# Mutations in a minibinder against ribosome maturation factor RimM

The target was ribosome maturation factor RimM from a Flavobacteriales bacterium.

Target sequence: MSDNIYIGHVAKTHGLHGLFSVKLIGTKEFCEFCKKIRTIYTDDNFALNIQKTEINSNIFLKIKTKEINNKEEAKLILRKEIFIKKGEVLEIDELLEEQNRFINFKVINKEQKEIGIIKKIDYNRTQPIMMIKTKQDTILAPYIENFILEKDIKNKQIIVEFPDGLIETCAFND

Starting binder: MKFFFSGDKKSKKRRKKIKKLIKIFLFLQSAFLLLRERFKDKGKNNPEKLRKRLKKFSKYFKKYLKKV

Backbone model:
Amino acid sequence: MSDNIYIGHVAKTHGLHGLFSVKLIGTKEFCEFCKKIRTIYTDDNFALNIQKTEINSNIFLKIKTKEINNKEEAKLILRKEIFIKKGEVLEIDELLEEQNRFINFKVINKEQKEIGIIKKIDYNRTQPIMMIKTKQDTILAPYIENFILEKDIKNKQIIVEFPDGLIETCAFND
Amino acid sequence: MKFFFSGDKKSKKRRKKIKKLIKIFLFLQSAFLLLRERFKDKGKNNPEKLRKRLKKFSKYFKKYLKKV
């Protein structure tokens, strides 16, 4: 029933007493909910019981666990993928579901002209940003109420009205 | 009694316009930071390319700000 939820990987160790940081996959809001996590799992399903957390930056969660108590032990988990169980923090479950809901939705303007397809919504910013794939490039566009006229769930499309020139300015190619 | 374009309507329209300007500014700032992170992650970190992007965003915002 419940699946493991990938939240990030062990990116750094800190000091001599087993402190380490997980680079999170989520947003600032996601990071705040991650403070509520009590148990994490490595990719080999080894359970780690959190004693203390601290947000080092918007995407890094600094963690002390019961099981990892020195630098040598912390190095053994370096680069390991970190998971939680579904239901560990209900807000994380809800946030991830909401973030995924609009992926592959069509973005159309008020005149019914297709702009592109949503491939990602980045919530790591002060305002969420849509990454919209077109035939030629990728467009960054604000995912905020002011520019979204309608979310048409049935037809899997979002109707938008952006300021003139905005999306052309924020187009890029990798 | 005559209907005038009231100060409340003009003031409300101006505040709404200012809020929209702030939203666009914050978006452009966030978009630049996202692109910077993306280019760094893909090994395409080029300070000159990023400077040109920032200049492009600033130019757009200045133009939008002056729109009458």

All structures and changes in binding were computed from modelled interfaces, and none was measured.

## Leu34Gly and Tyr60Gln

The binder's Leu34 packed against target Asp122, Ile129 and Leu140, while its Tyr60 lay on Gly165, Leu166 and Thr169 and hydrogen-bonded to the backbone of Asp164 and Leu166. The mutant was predicted to bind much worse than the starting design, which remained the incumbent. No reliable pose emerged, perhaps because both mutations removed nonpolar bulk.

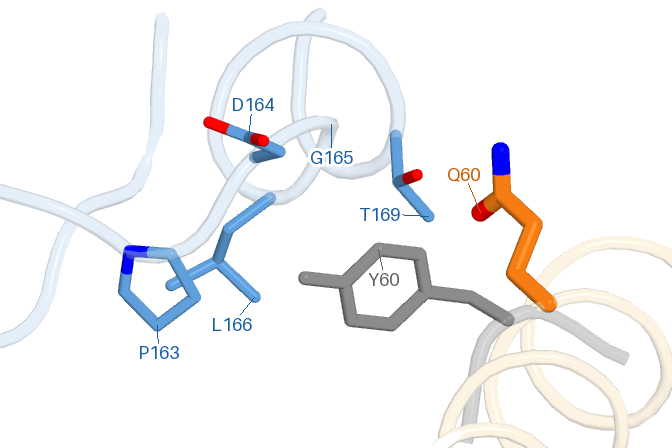
Tyr60Gln overlaid on the starting pose near Asp164, Leu166 and Thr169, with the old side chain gray, the new one orange and target residues blue. Here and below, any dashes link polar atoms that lie close in one sampled model; the text follows the consensus of the predictions, so the two can differ.

## Lys20Phe, Leu26Phe and Glu37Leu

Binder Lys20 and Leu26 touched target Phe147 and Gln127, respectively, and Glu37 formed a salt bridge with Arg125. Predicted binding was weaker, so the incumbent stayed. Phe20 still met Phe147 and Phe26 shifted to Thr126, but Leu37 had no steady partner. Losing the salt bridge, along with binder Lys23's hydrogen bond to Gln127, probably contributed.

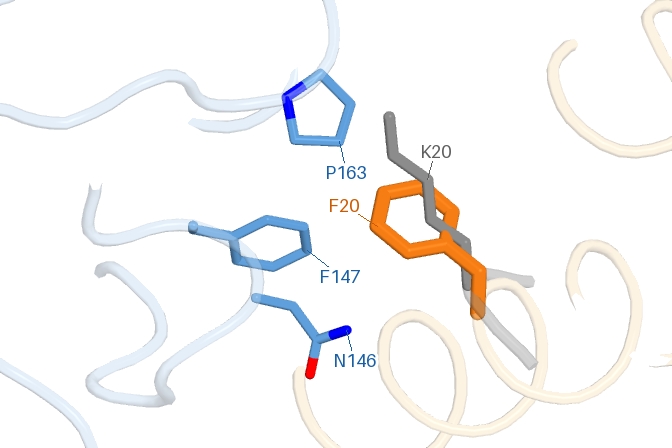
Lys20Phe beside target Asn146, Phe147 and Pro163.

## Ala31Gly, Leu33Ile and Phe57Met

In the binder, Ala31 rested on target Leu140, Leu33 grazed Arg125, and Phe57 covered Thr169 and Cys170. These mutations were predicted to destabilize the complex severely and were dropped. The model found no dependable pose. Glycine may have loosened the first helix, and flexible methionine may have replaced the ring poorly.

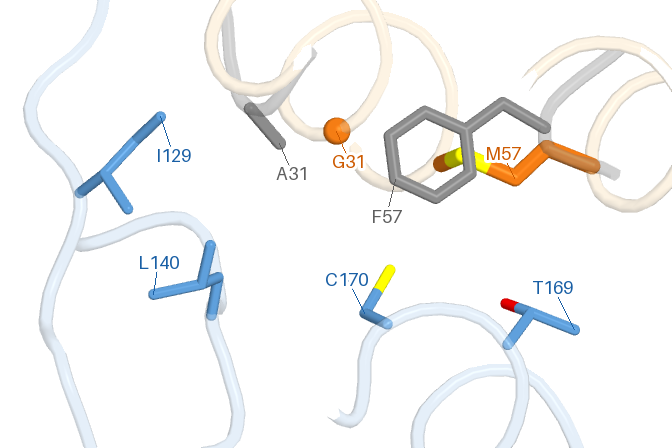
Phe57Met and Ala31Gly near target Leu140, Thr169 and Cys170.

## Lys23Leu and Tyr60Leu

Binder Lys23 packed on target Ile144 and Asn146 and made a backbone hydrogen bond with Gln127. Tyr60 contacted the stretch from Asp164 to Thr169. This mutant was predicted to bind more tightly and became the incumbent.

Leu23 kept lysine's contacts, plausibly suiting nonpolar Ile144 better. Leu60 retained tyrosine's packing, while binder Tyr64 took over the hydrogen bonds to Asp164 and Leu166, and binder Lys42 gained a salt bridge with Asp174. Neither mutation was tested alone.

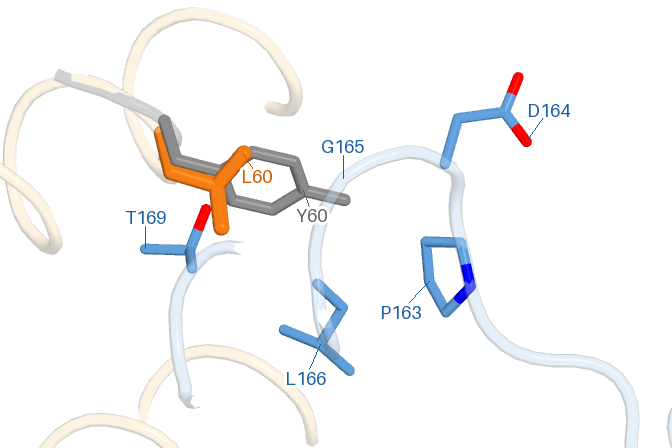
Tyr60Leu beside target Asp164, Gly165, Leu166 and Thr169.

## Phe27Leu and Arg38Val

The binder's Phe27 sat among target Ile129, Leu140, Ala141, Pro142, Leu166 and Cys170. Its Arg38 lay along Met131 and Phe172 and paired with Asp174. Computed binding was far weaker, and the mutant was discarded without a credible pose. Leucine may have underfilled the hydrophobic pocket, and valine lacked arginine's reach and charge.

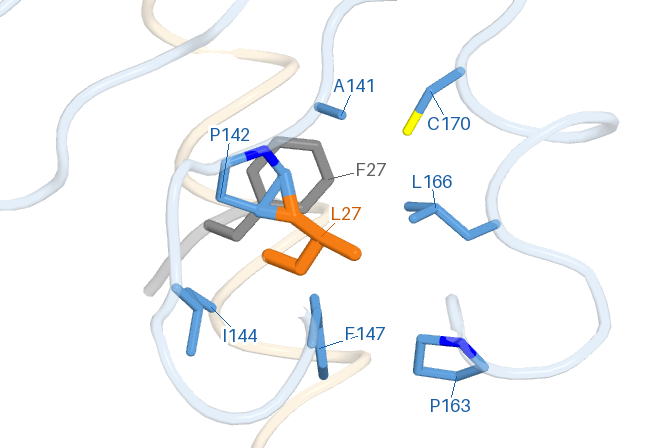
Phe27Leu near target Ala141, Pro142, Leu166 and Cys170.

## Leu33Ser and Gly43Asn

Binder Leu33 only brushed target Arg125, and the loop residue Gly43 had no lasting contact. Predicted binding was essentially unchanged, so the incumbent stood. Ser33 hydrogen-bonded to Arg125, while Asn43 found no partner. A hydrogen bond at the rim probably gained little over bonding to water.

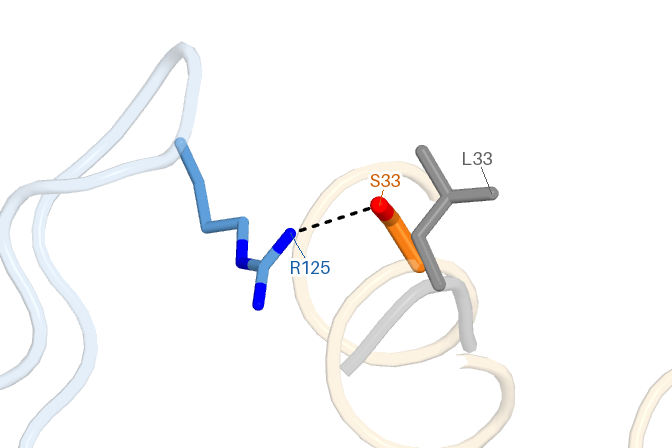
Leu33Ser beside target Arg125.

## Leu33Lys and Leu34Phe

Next to the peripheral Leu33, binder Leu34 touched target Asp122, Arg125, Ile129 and Leu140. The mutant was predicted to bind about equally well and was not retained. Phe34 reached Lys120 and Met131 but left Asp122, and Lys33 grazed Arg125. Loss of binder Lys42's salt bridge may have offset the broader packing.

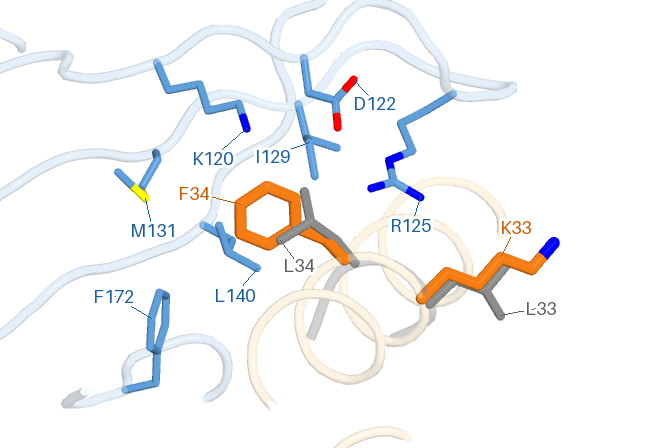
Leu34Phe and Leu33Lys near target Lys120, Arg125, Ile129, Met131 and Leu140.

## Lys20Thr and Leu26Ile

In the incumbent, Lys20 leaned on target Phe147, and Leu26 on Thr126 and Gln127. The mutations left predicted binding about level and were not adopted. Both replacements kept the same partners, suggesting that these sites did not require a particular side chain.

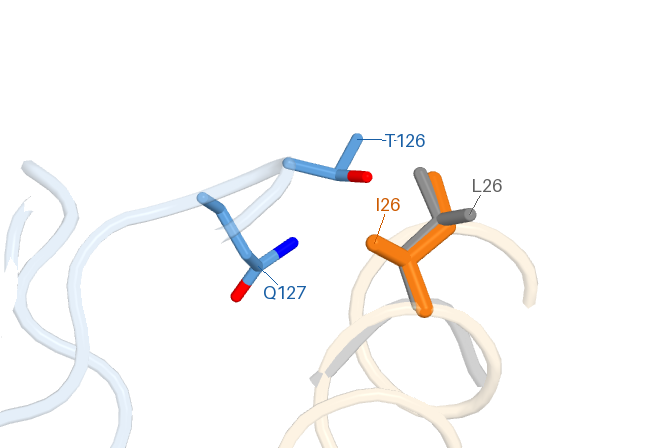
Leu26Ile beside target Thr126 and Gln127.

## Leu35Ile, Glu37Lys and Tyr64Asp

Binder Leu35 packed on target Leu140 and Phe172, and Glu37 paired with the target's Lys23 and Arg125. Tyr64 covered Pro163 and bonded to the backbone just beyond it. The mutant was predicted to bind much more weakly and was rejected. Ile35 held its contacts, but Lys37 and Asp64 made no steady ones. Charge reversal beside basic residues and removal of the tyrosine were both plausible causes.

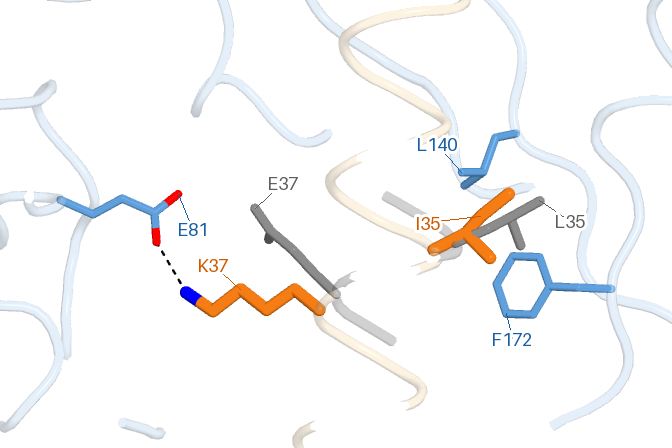
Leu35Ile and Glu37Lys with target Glu81, Leu140 and Phe172, the earlier binder overlaid on the new pose.

## Phe27Arg, Arg38Leu and Asp41Leu

Binder Phe27 filled the target's hydrophobic pocket, Arg38 paired with Asp174, and Asp41 had no regular partner. The model predicted strong destabilization, leaving the incumbent in place. It gave no trustworthy pose, consistent with putting a charge in a nonpolar site while deleting a salt bridge.

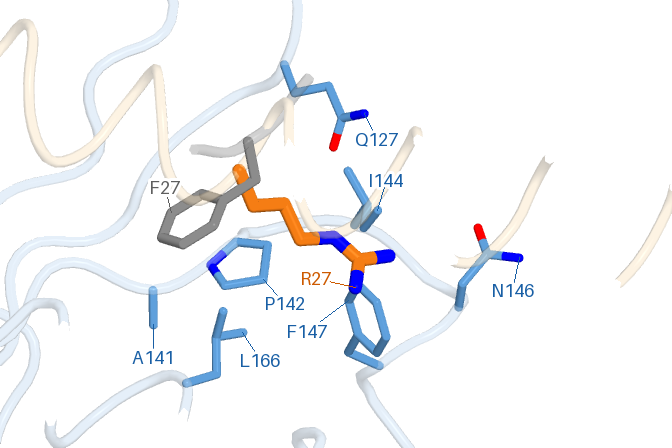
Phe27Arg overlaid on the incumbent's pose near target Pro142, Ile144 and Leu166.

## Leu23Phe and Phe27Gln

Binder Leu23 contacted target Gln127, Ile144 and Asn146, one helical turn from Phe27 in its pocket. Predicted binding was far worse, and neither mutation was kept. The pose was again uncertain. Polar glutamine probably suited the pocket poorly, though crowding by Phe23 could not be excluded.

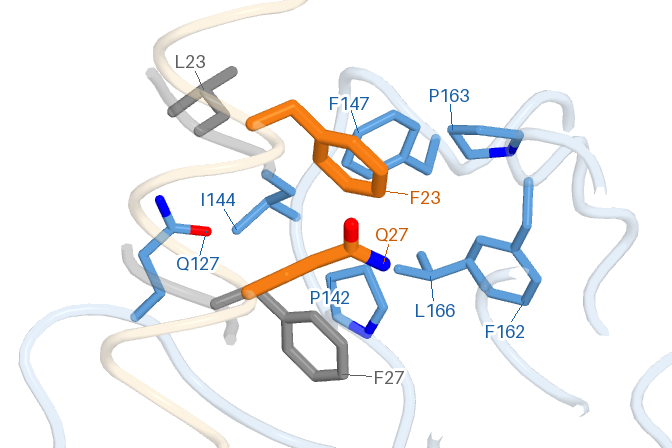
Phe27Gln and Leu23Phe overlaid on the incumbent's pose near target Pro142, Ile144 and Leu166.

## Leu26Arg, Glu37Tyr and Arg38Glu

Binder Leu26 touched target Thr126 and Gln127, while Glu37 and Arg38 formed salt bridges with Arg125 and Asp174, respectively. This combination was predicted to destabilize the complex greatly and was set aside. No convincing pose resulted. Both charge pairs were broken, and Glu38 may have repelled Asp174.

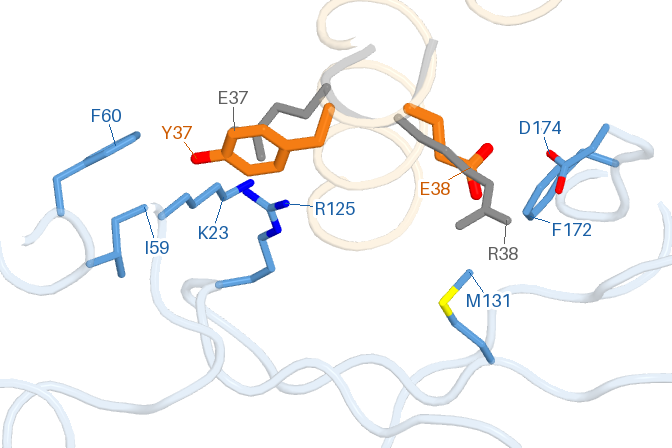
Arg38Glu and Glu37Tyr overlaid on the incumbent's pose near target Arg125, Phe172 and Asp174.

## Lys20Tyr, Ser30Arg and Ala31Phe

Binder Lys20 touched target Phe147, Ser30 met Arg125 and Ile129, and Ala31 faced Leu140. The mutant was predicted to bind much worse, so the incumbent remained. Tyr20 added Pro163, Arg30 paired with Asp122, and Phe31 reached Cys170 and Phe172. However, binder Leu26 lost Gln127, and Leu34 lost Asp122 and Ile129, suggesting that the extra bulk displaced the helix.

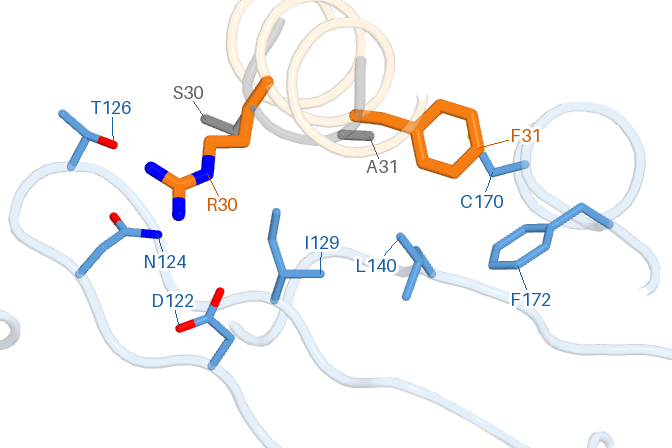
Ser30Arg and Ala31Phe near target Asp122, Ile129, Leu140 and Phe172.

## Ile24Val, Leu26Val and Leu35Val

Binder Ile24 packed on target Phe147 and Pro163, Leu26 on Thr126 and Gln127, and Leu35 on Leu140 and Phe172. The valines weakened predicted binding and were not carried forward. Val24 merely skimmed the target, Val26 lost Thr126, and Val35 lost Leu140. The shorter side chains apparently fell short of the surface.

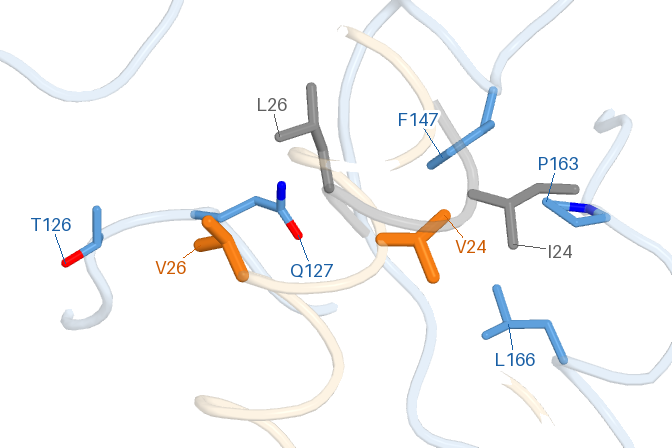
Ile24Val and Leu26Val near target Thr126, Gln127, Phe147 and Pro163.

## Leu28Ile and Lys44Asp

Binder Leu28 lightly touched target Leu166 and Cys170, and Lys44 grazed Asp174. Binding was predicted to be much weaker, and the incumbent was kept. Neither replacement made steady contact. Asp44 might have repelled Asp174, but the contacts did not explain so large a loss.

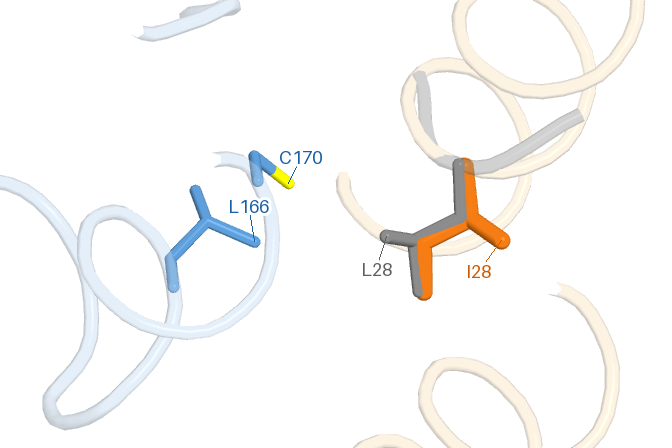
Leu28Ile beside target Leu166 and Cys170.

## Leu26Glu, Leu34Phe and Glu37Asp

Binder Leu26 lay on target Thr126 and Gln127, Leu34 on the patch around Ile129, and Glu37 paired with the target's Lys23 and Arg125. The mutant was predicted to bind better and replaced the incumbent.

Glu26 kept both polar neighbours, Phe34 extended to Lys120 and Met131, and Asp37 retained only the Arg125 bridge. Binder Ser30 gained a hydrogen bond to the Gln127 backbone. Broader packing may have helped, but Phe34 had brought no gain alongside Leu33Lys, so no single mutation could be credited.

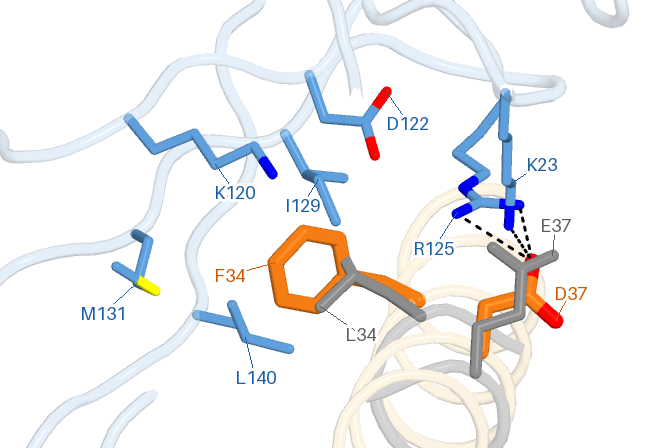
Leu34Phe and Glu37Asp near target Lys120, Arg125, Ile129 and Met131.

## Final design and preferences of the target

The best design carried Lys23Leu, Leu26Glu, Leu34Phe, Glu37Asp and Tyr60Leu. It had a confidently modelled interface and was predicted to bind more tightly than the starting design.

Final binder: MKFFFSGDKKSKKRRKKIKKLILIFEFLQSAFLFLRDRFKDKGKNNPEKLRKRLKKFSKLFKKYLKKV

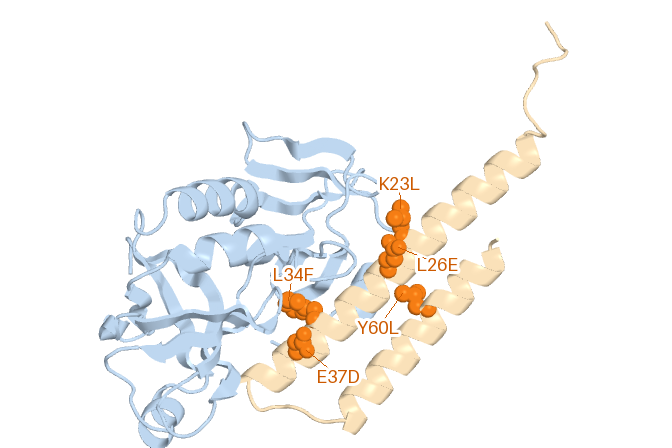
The final complex, with the target pale blue, the binder pale orange and the mutated side chains as orange spheres.

Because every mutant combined changes, preferences at single positions remained inferences. The predictions favored a hydrophobic core on the binder: Phe27 in the pocket lined by target Leu140, Pro142 and Leu166, leucine or phenylalanine at 34 over Ile129, and Phe57 on Cys170. Leu23, Ile24, Leu35 and Leu60 extended this surface, with small residues at 30 and 31. Around it, they favored an acidic residue at 37 for target Arg125, Arg38 for Asp174, and Tyr64 for the backbone of Asp164 and Leu166. Binder positions 20, 26, 33 and 43 tolerated some variation.

The predictions argued against replacing Phe27, glycine at 31 or 34, bulky side chains at 30 and 31, shortening several packing residues to valine, and removing or reversing the charges at 37 and 38.